# Nanobody variants against archaeal elongation factor 1-beta

A loop phenylalanine marks one side of the site examined on archaeal elongation factor 1-beta, a nucleotide exchange factor in translation. The site also takes in a strand edge, an acidic loop and an acidic helix face.

Target sequence: MGEFVALIDVVPEDIDVDFEDFVSKLKNVLPDNVVIEHYEIKPVAFGLKKARVRVRYPEEWGGTDRVEELLGQVEGIQGIEGIAFSKA

Starting nanobody: EVQLVESGGGLVQPGRSLTLSCAASGFTSGLYNMGWYRQAPGKQRELVAAIVLGEAYYADSVKGRFTISRDNAKNSIYLQMNSLRPEDTALYYCAKLRWRLRSGRVFFKVLYWGQGTQVTVSS

Predicted starting complex, target first:
């Protein structure tokens, strides 16, 4: 059973966000077979920043929708964008 | 606590204009993601217009007639409704939104609703 790796942008609501804490909250809503391997902090607009997370997940999930739905359970998110995914 | 209070609704004749206002309070951030929805009698609530990070989005039925705008100094958003038609009759709600962007399409989840303001367009 194979895996996909995806890049997903997650935009918190506020401009003064502790991204280590924020990403920890993202990890907490994910099941054991969905792993955030890495993240980068990127600018958005109006002083807002986002986390671009790299997520490994089961190939049978297909695109990023199910991962995005899980990540969206975290409070304080204003927006989510699936950037890309591919077979690991 | 977040509060959204709409005003400016009323009874108007077809072809006339109205401006709806929504005063927002309880936010710690700016009004980045806000929208207007409406619910006509016997119908489901539908998106009319949204502002998402400075970009405006409109339902096809209102494009060219309605304009959403934001005044951050007053913590308010507005809906300018021109050339009103009887089918615009509805309860209009202000909403705070979360967005998802997938394959060039934007989708909204409503986090908070206002109480609504009635717009009735009738000859």

All structures and binding outcomes here are predictions, without experimental support. Numbering is sequential along each chain and follows no antibody scheme.

At the start, binder CDR3 pairs with the backbone of target Q78 and I80, while CDR1 and CDR2 meet target F46. Each trial is compared with the parent sequence, the best design so far, and edits carry forward only where stated.

## The CDR3 strand and its base

Trial 1, W to P at position 99, is predicted to be highly unfavorable for binding. Binder W99 lies against target V11, Q78, G79 and I80 and forms backbone hydrogen bonds with Q78 and I80. The variant cannot be placed reliably on the target. Proline lacks both the aromatic ring and the backbone NH, so it probably disrupts packing and strand pairing together.

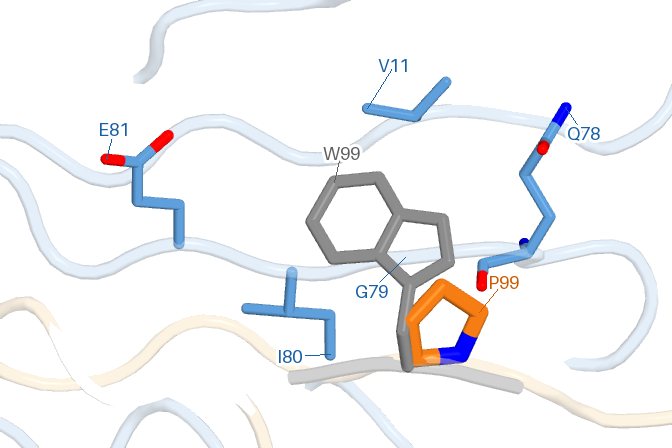
W to P at position 99, overlaid on the parent pose, with the old side chain gray, the new one orange and target V11, Q78, G79, I80 and E81 blue. Each close-up shows one of several predicted models, with close polar atoms joined by dashes; a bond that most other predictions lack is treated as absent in the text.

When trial 2 puts K to R at position 96 into the binder, predicted affinity holds. Binder K96 forms a salt bridge with target E13, whereas arginine finds no lasting partner. This suggests that the bridge contributes little.

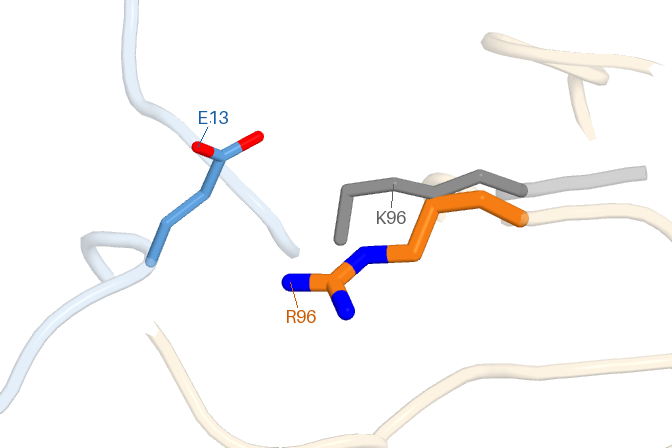
K to R at position 96, beside target E13.

With L to R at position 101 in trial 3, the design is predicted to bind far better. Arginine keeps leucine's backbone hydrogen bond to target I80 and its packing against E81, adding a backbone bond to G82 and a salt bridge with E81. Longer strand pairing and complementary charge may both help, even though binder R100 stops packing against target E68. The edit enters the parent sequence.

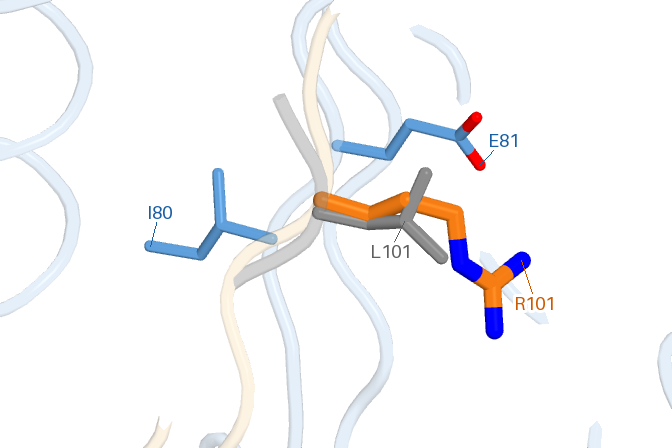
L to R at position 101, beside target I80 and E81.

## The F46 patch and the polar contacts

Swapping L to V at position 53 in trial 4 gives a weaker predicted binder. The leucine only grazes target V44, F46, L48 and Q78, while valine rests against F46. Binder S29, N33 and R102 also gain packing, so the contacts do not explain the decline.

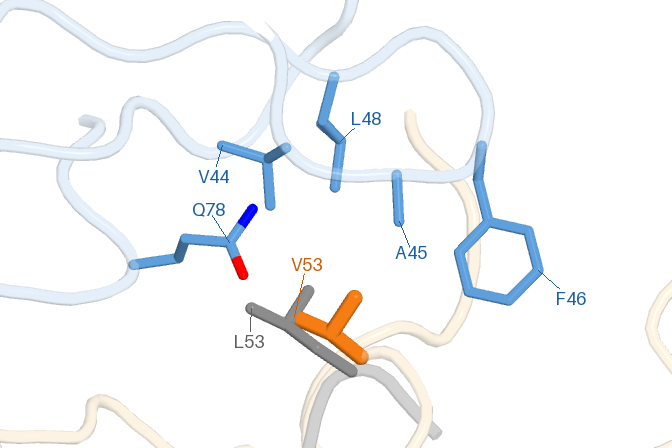
L to V at position 53, among target V44, A45, F46, L48 and Q78.

Trial 5, R to S at position 101, is computed to be unfavorable for binding. Serine retains the backbone bonds to target I80 and G82 and still lies against E81, but the salt bridge disappears. The cost could reflect the lost charge, serine's small size or both.

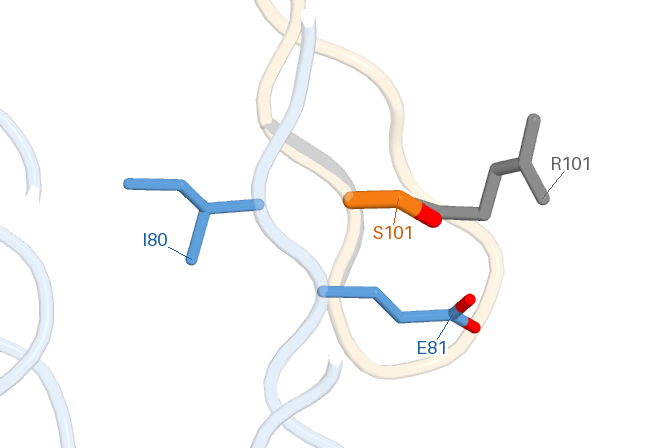
R to S at position 101, with target I80 and E81.

When trial 6 introduces R to S at position 102, predicted affinity rises. Arginine's salt bridges with target D65 and E68 give way to glancing contact with T64, D65, E68 and G82, and binder R98 gains packing against target G72. Exposed salt bridges often barely repay the cost of shedding water, and a small residue may fit more easily beside this helix. The edit carries forward.

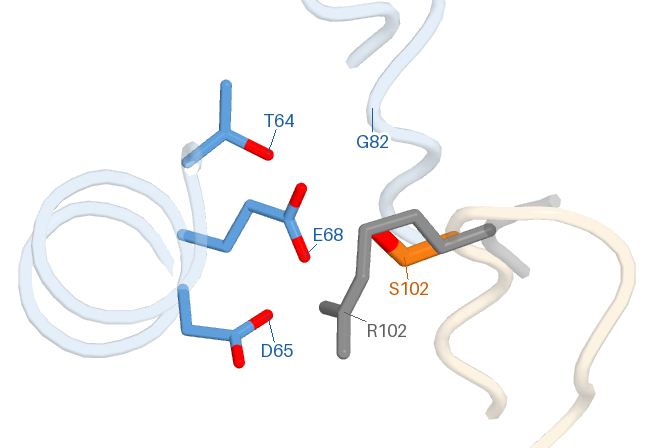
R to S at position 102, near target T64, D65, E68 and G82.

As for N to D at position 33 in trial 7, the design is predicted to bind far worse. Binder N33 hydrogen-bonds to target Q78, whereas aspartate merely sits against it. Aspartate has no side-chain donor and brings negative charge toward an acidic target, either of which could explain the loss. New hydrogen bonds from binder T28 and S29 to target D14 and E13 do not compensate.

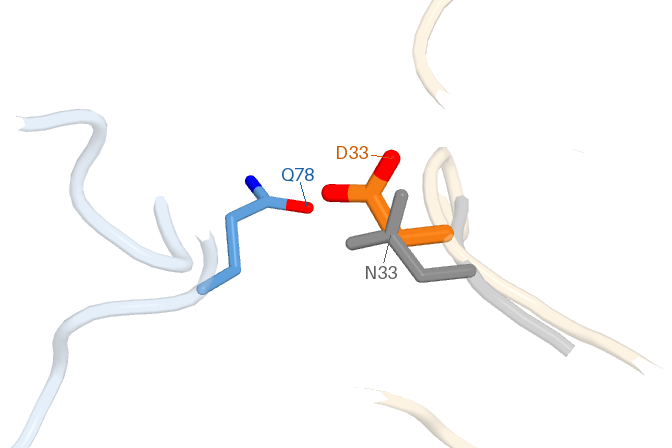
N to D at position 33, beside target Q78.

Trial 8 swaps G to K at position 54 and L to D at position 111, giving a stronger predicted binder. Glycine scarcely reaches target F46, but lysine lies against A45 and F46, plausibly through its hydrocarbon stem. Binder position 111 has no consistent target contact before or after. Elsewhere, binder L53 gains packing against target V44, while S29 loses its packing against target E13 and R98 its contacts with target G72. The contacts point to K54, although this trial cannot separate the edits. Both join the parent sequence.

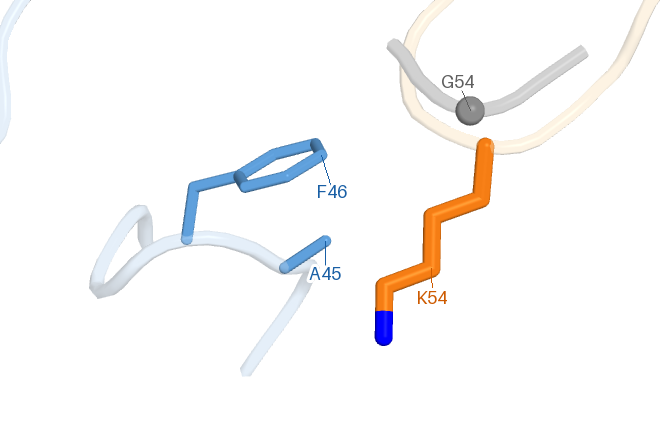
G to K at position 54, beside target A45 and F46.

## The strand edge at E81 and its surroundings

Trial 9, R to Y at position 101, is predicted to be strongly unfavorable for binding. The parent's arginine pairs with target I80 and G82 and bridges to E81, but the variant yields no dependable bound arrangement. A rigid, bulky ring may not fit along this strand edge.

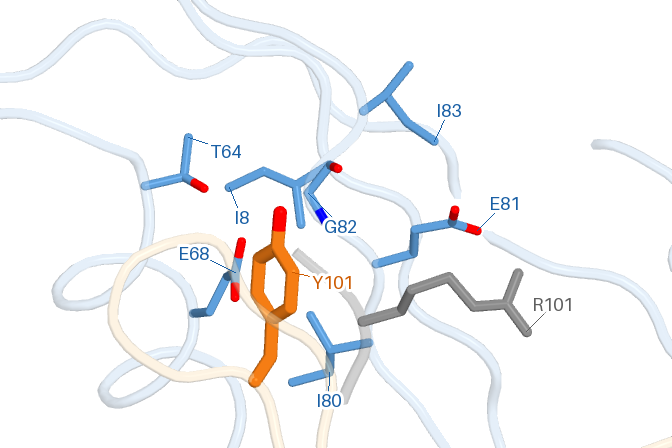
R to Y at position 101, overlaid on the parent pose, near target I8, T64, E68 and I80 through I83.

When trial 10 combines R to T at position 101 with S to K at position 102, predicted affinity falls sharply. Threonine keeps the backbone bond to target I80 and the packing against E81, but loses the G82 bond and the salt bridge. Binder S102 hydrogen-bonds to target E68 in the current parent sequence, whereas lysine only brushes D65. Binder R100 also loses its salt bridge with D65. The segment appears to loosen, and neither edit can be blamed alone.

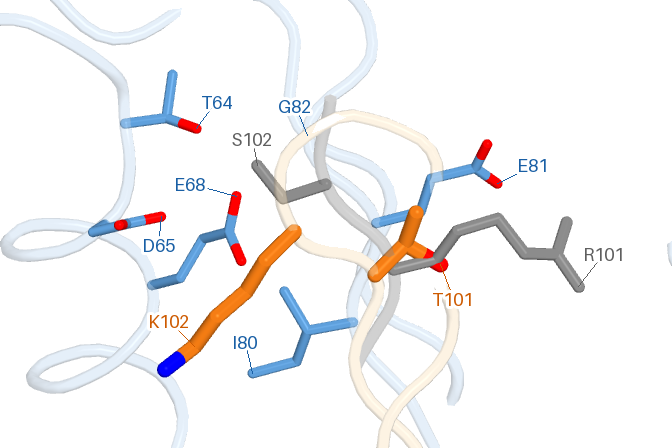
R to T at position 101 and S to K at position 102, near target T64, D65, E68 and I80 through G82.

With R to I at position 101 in trial 11, the design is expected to bind about as well as before. Isoleucine preserves the backbone bonds to target I80 and G82 and the packing against E81, and binder S29 regains contact with target E13. The E81 salt bridge therefore seems dispensable in this background.

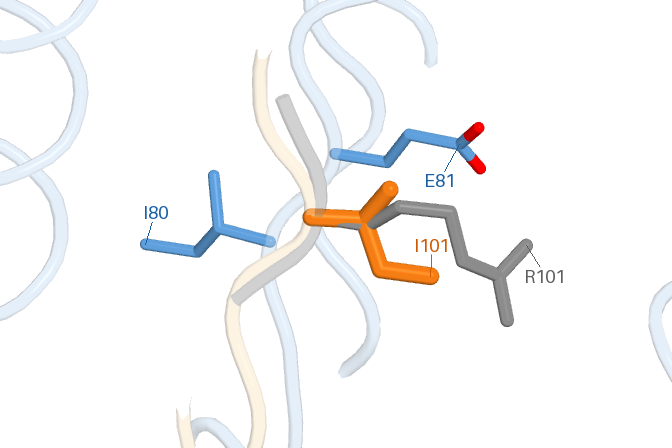
R to I at position 101, beside target I80 and E81.

Swapping Y to T at position 32 and R to F at position 100 in trial 12 leaves a much weaker predicted binder. Binder Y32 packs against target F46, L48 and Q78, while the shorter threonine only skims L48 and Q78. Phenylalanine meets target I80 but gives up arginine's salt bridges with D65 and E68 and its packing against E68. Either loss could be responsible, and new contacts from binder R98 to target G72 and I77 do not offset them.

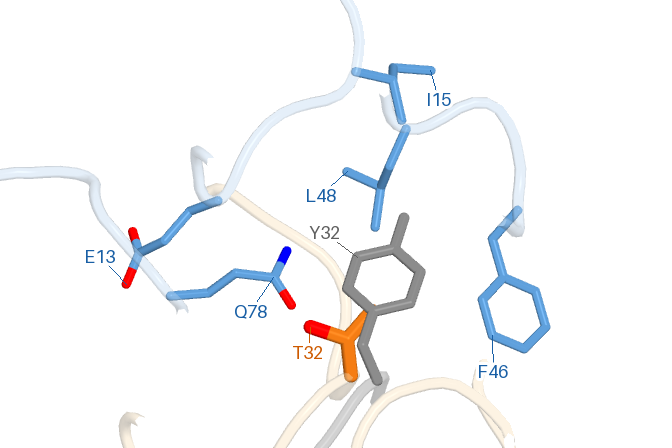
Y to T at position 32, among target E13, I15, F46, L48 and Q78.

Trial 13, pairing Y to T at position 32 with R to T at position 101, is computed to be very unfavorable for binding. The edits remove the ring that meets target F46 and the charge that meets E81, and the resulting complex is too uncertain to interpret. Neither threonine is tested alone, so their shares remain unresolved.

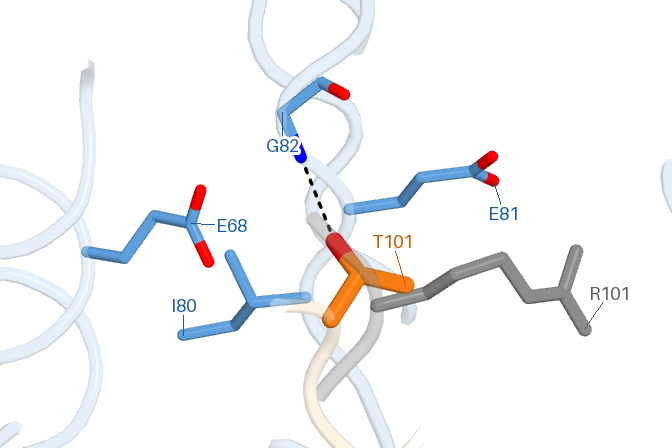
R to T at position 101, near target E68, I80, E81 and G82.

When trial 14 introduces R to N at position 101, modelled affinity stays about level. Asparagine loses the salt bridge but keeps the pairing with target I80 and G82 and the packing against E81, while binder R105 gains a salt bridge with target D65. Arginine, isoleucine and asparagine all support the G82 bond, which suggests that pairing matters more than charge. Serine keeps that bond too and fares worse in an earlier parent sequence, so pairing is not the whole explanation.

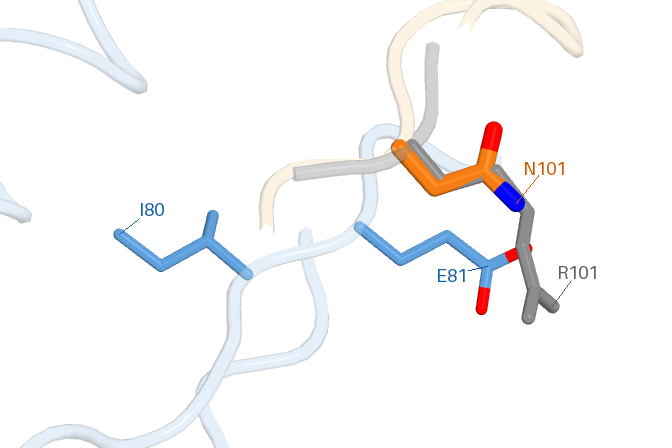
R to N at position 101, with target I80 and E81.

## The surface around Q78, V44 and F46

As for R to V at position 98 in trial 15, the design is predicted to bind far worse. Both residues rest against target Q78, so the direct contact does not account for the drop. Binder W99 gains a hydrogen bond to the Q78 backbone, but L53 and K54 lose their packing against target V44 and A45, respectively. Arginine may help set the binder's orientation or complement the target's negative charge.

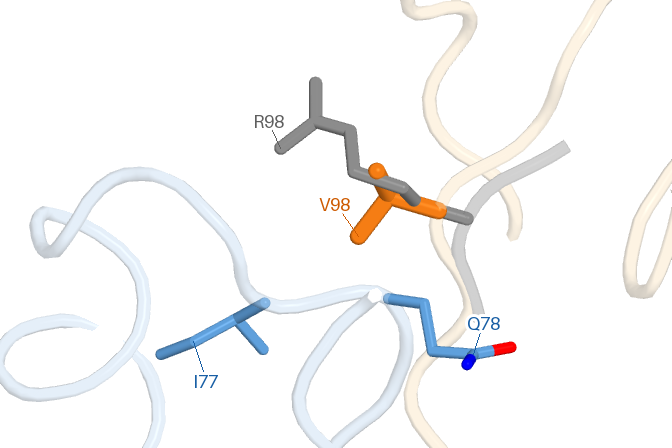
R to V at position 98, beside target I77 and Q78.

Swapping L to I at position 53 in trial 16 leaves a roughly equivalent predicted binder. Isoleucine keeps leucine's contact with target V44 and adds F46. Since valine also meets F46 yet fares worse, side-chain size may matter more here than that particular contact.

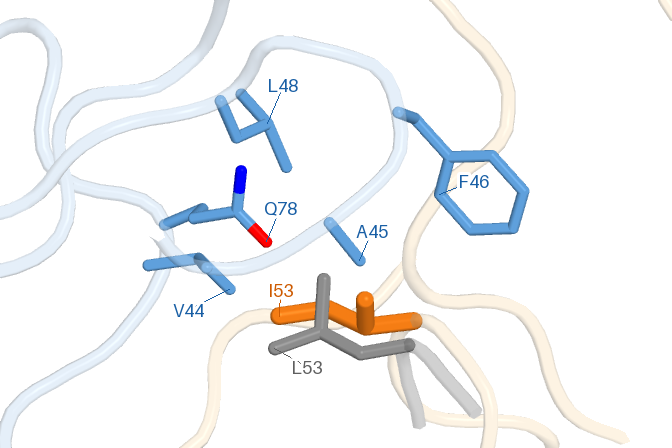
L to I at position 53, among target V44, A45, F46, L48 and Q78.

Trial 17, K to G at position 54 with R to I at position 101, is predicted to be unfavorable for binding. Glycine loses the packing against target A45 and hardly meets F46, and binder L53 no longer packs against target V44. Isoleucine again keeps the strand pairing without the salt bridge. Because that edit is neutral alone, the loss probably comes from position 54, supporting a role for K54 in trial 8.

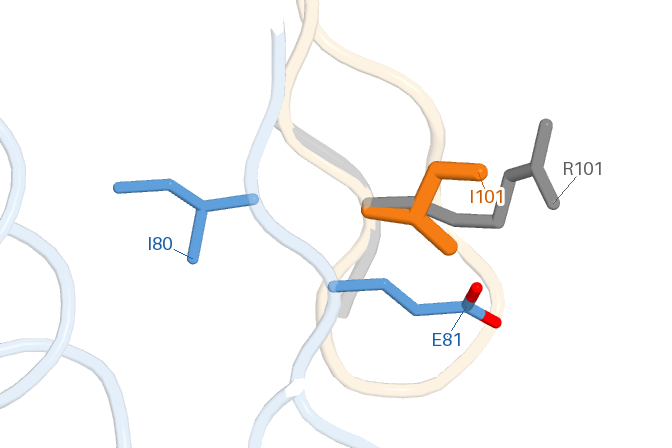
R to I at position 101, with target I80 and E81.

When trial 18 combines K to L at position 54 with R to N at position 98, predicted affinity falls steeply. Leucine still lies against target A45 and F46, and asparagine against Q78, so the contacts offer no explanation. Each edit removes a positive charge facing an acidic target. Trial 15 makes position 98 a plausible cause, but the effects are not separated.

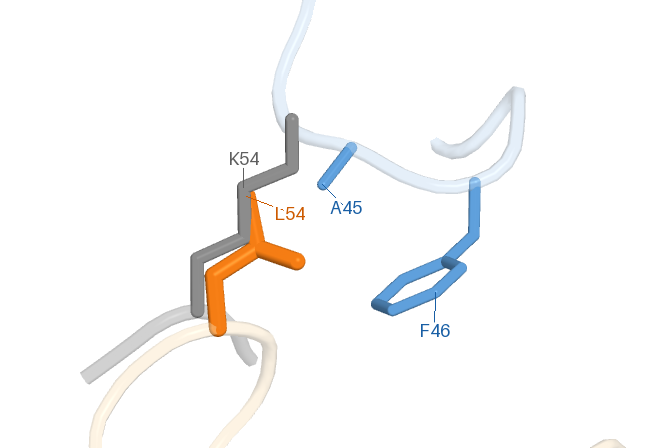
K to L at position 54, beside target A45 and F46.

## The assembled interface

The best design is that of trial 8, with a confidently modelled interface and far better predicted binding than the start. It carries G to K at position 54, L to R at position 101, R to S at position 102 and L to D at position 111.

Final nanobody: EVQLVESGGGLVQPGRSLTLSCAASGFTSGLYNMGWYRQAPGKQRELVAAIVLKEAYYADSVKGRFTISRDNAKNSIYLQMNSLRPEDTALYYCAKLRWRRSSGRVFFKVDYWGQGTQVTVSS

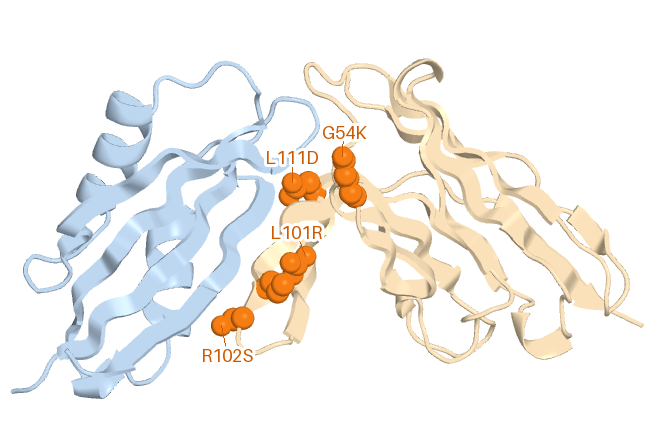
The final complex, with the target pale blue, the binder pale orange and side chains that differ from the start as orange spheres.

The predictions favor a CDR3 that pairs its backbone with target Q78, I80 and G82, with binder W99 covering the adjacent surface. Binder position 101 suits arginine and accepts isoleucine or asparagine, whereas leucine, serine and tyrosine do less well. Arginine is favored at position 98, and a small polar serine at 102. Binder R100 bridges to target D65 and E68, although its contribution is not isolated.

Across the rest of the site, the predictions favor a neutral amide at binder position 33 for target Q78, leucine or isoleucine at 53 for V44, and a long lysine at 54 for A45 and F46. Binder Y32 and framework R70 complete the packing around F46, though neither is tested alone. Substitutions to avoid include proline at 99, aspartate at 33, valine at 53 or 98, and glycine at 54. Although the target is acidic, extra salt bridges do not reliably improve predicted binding, so positive charge is best placed where it also preserves strand pairing and packing.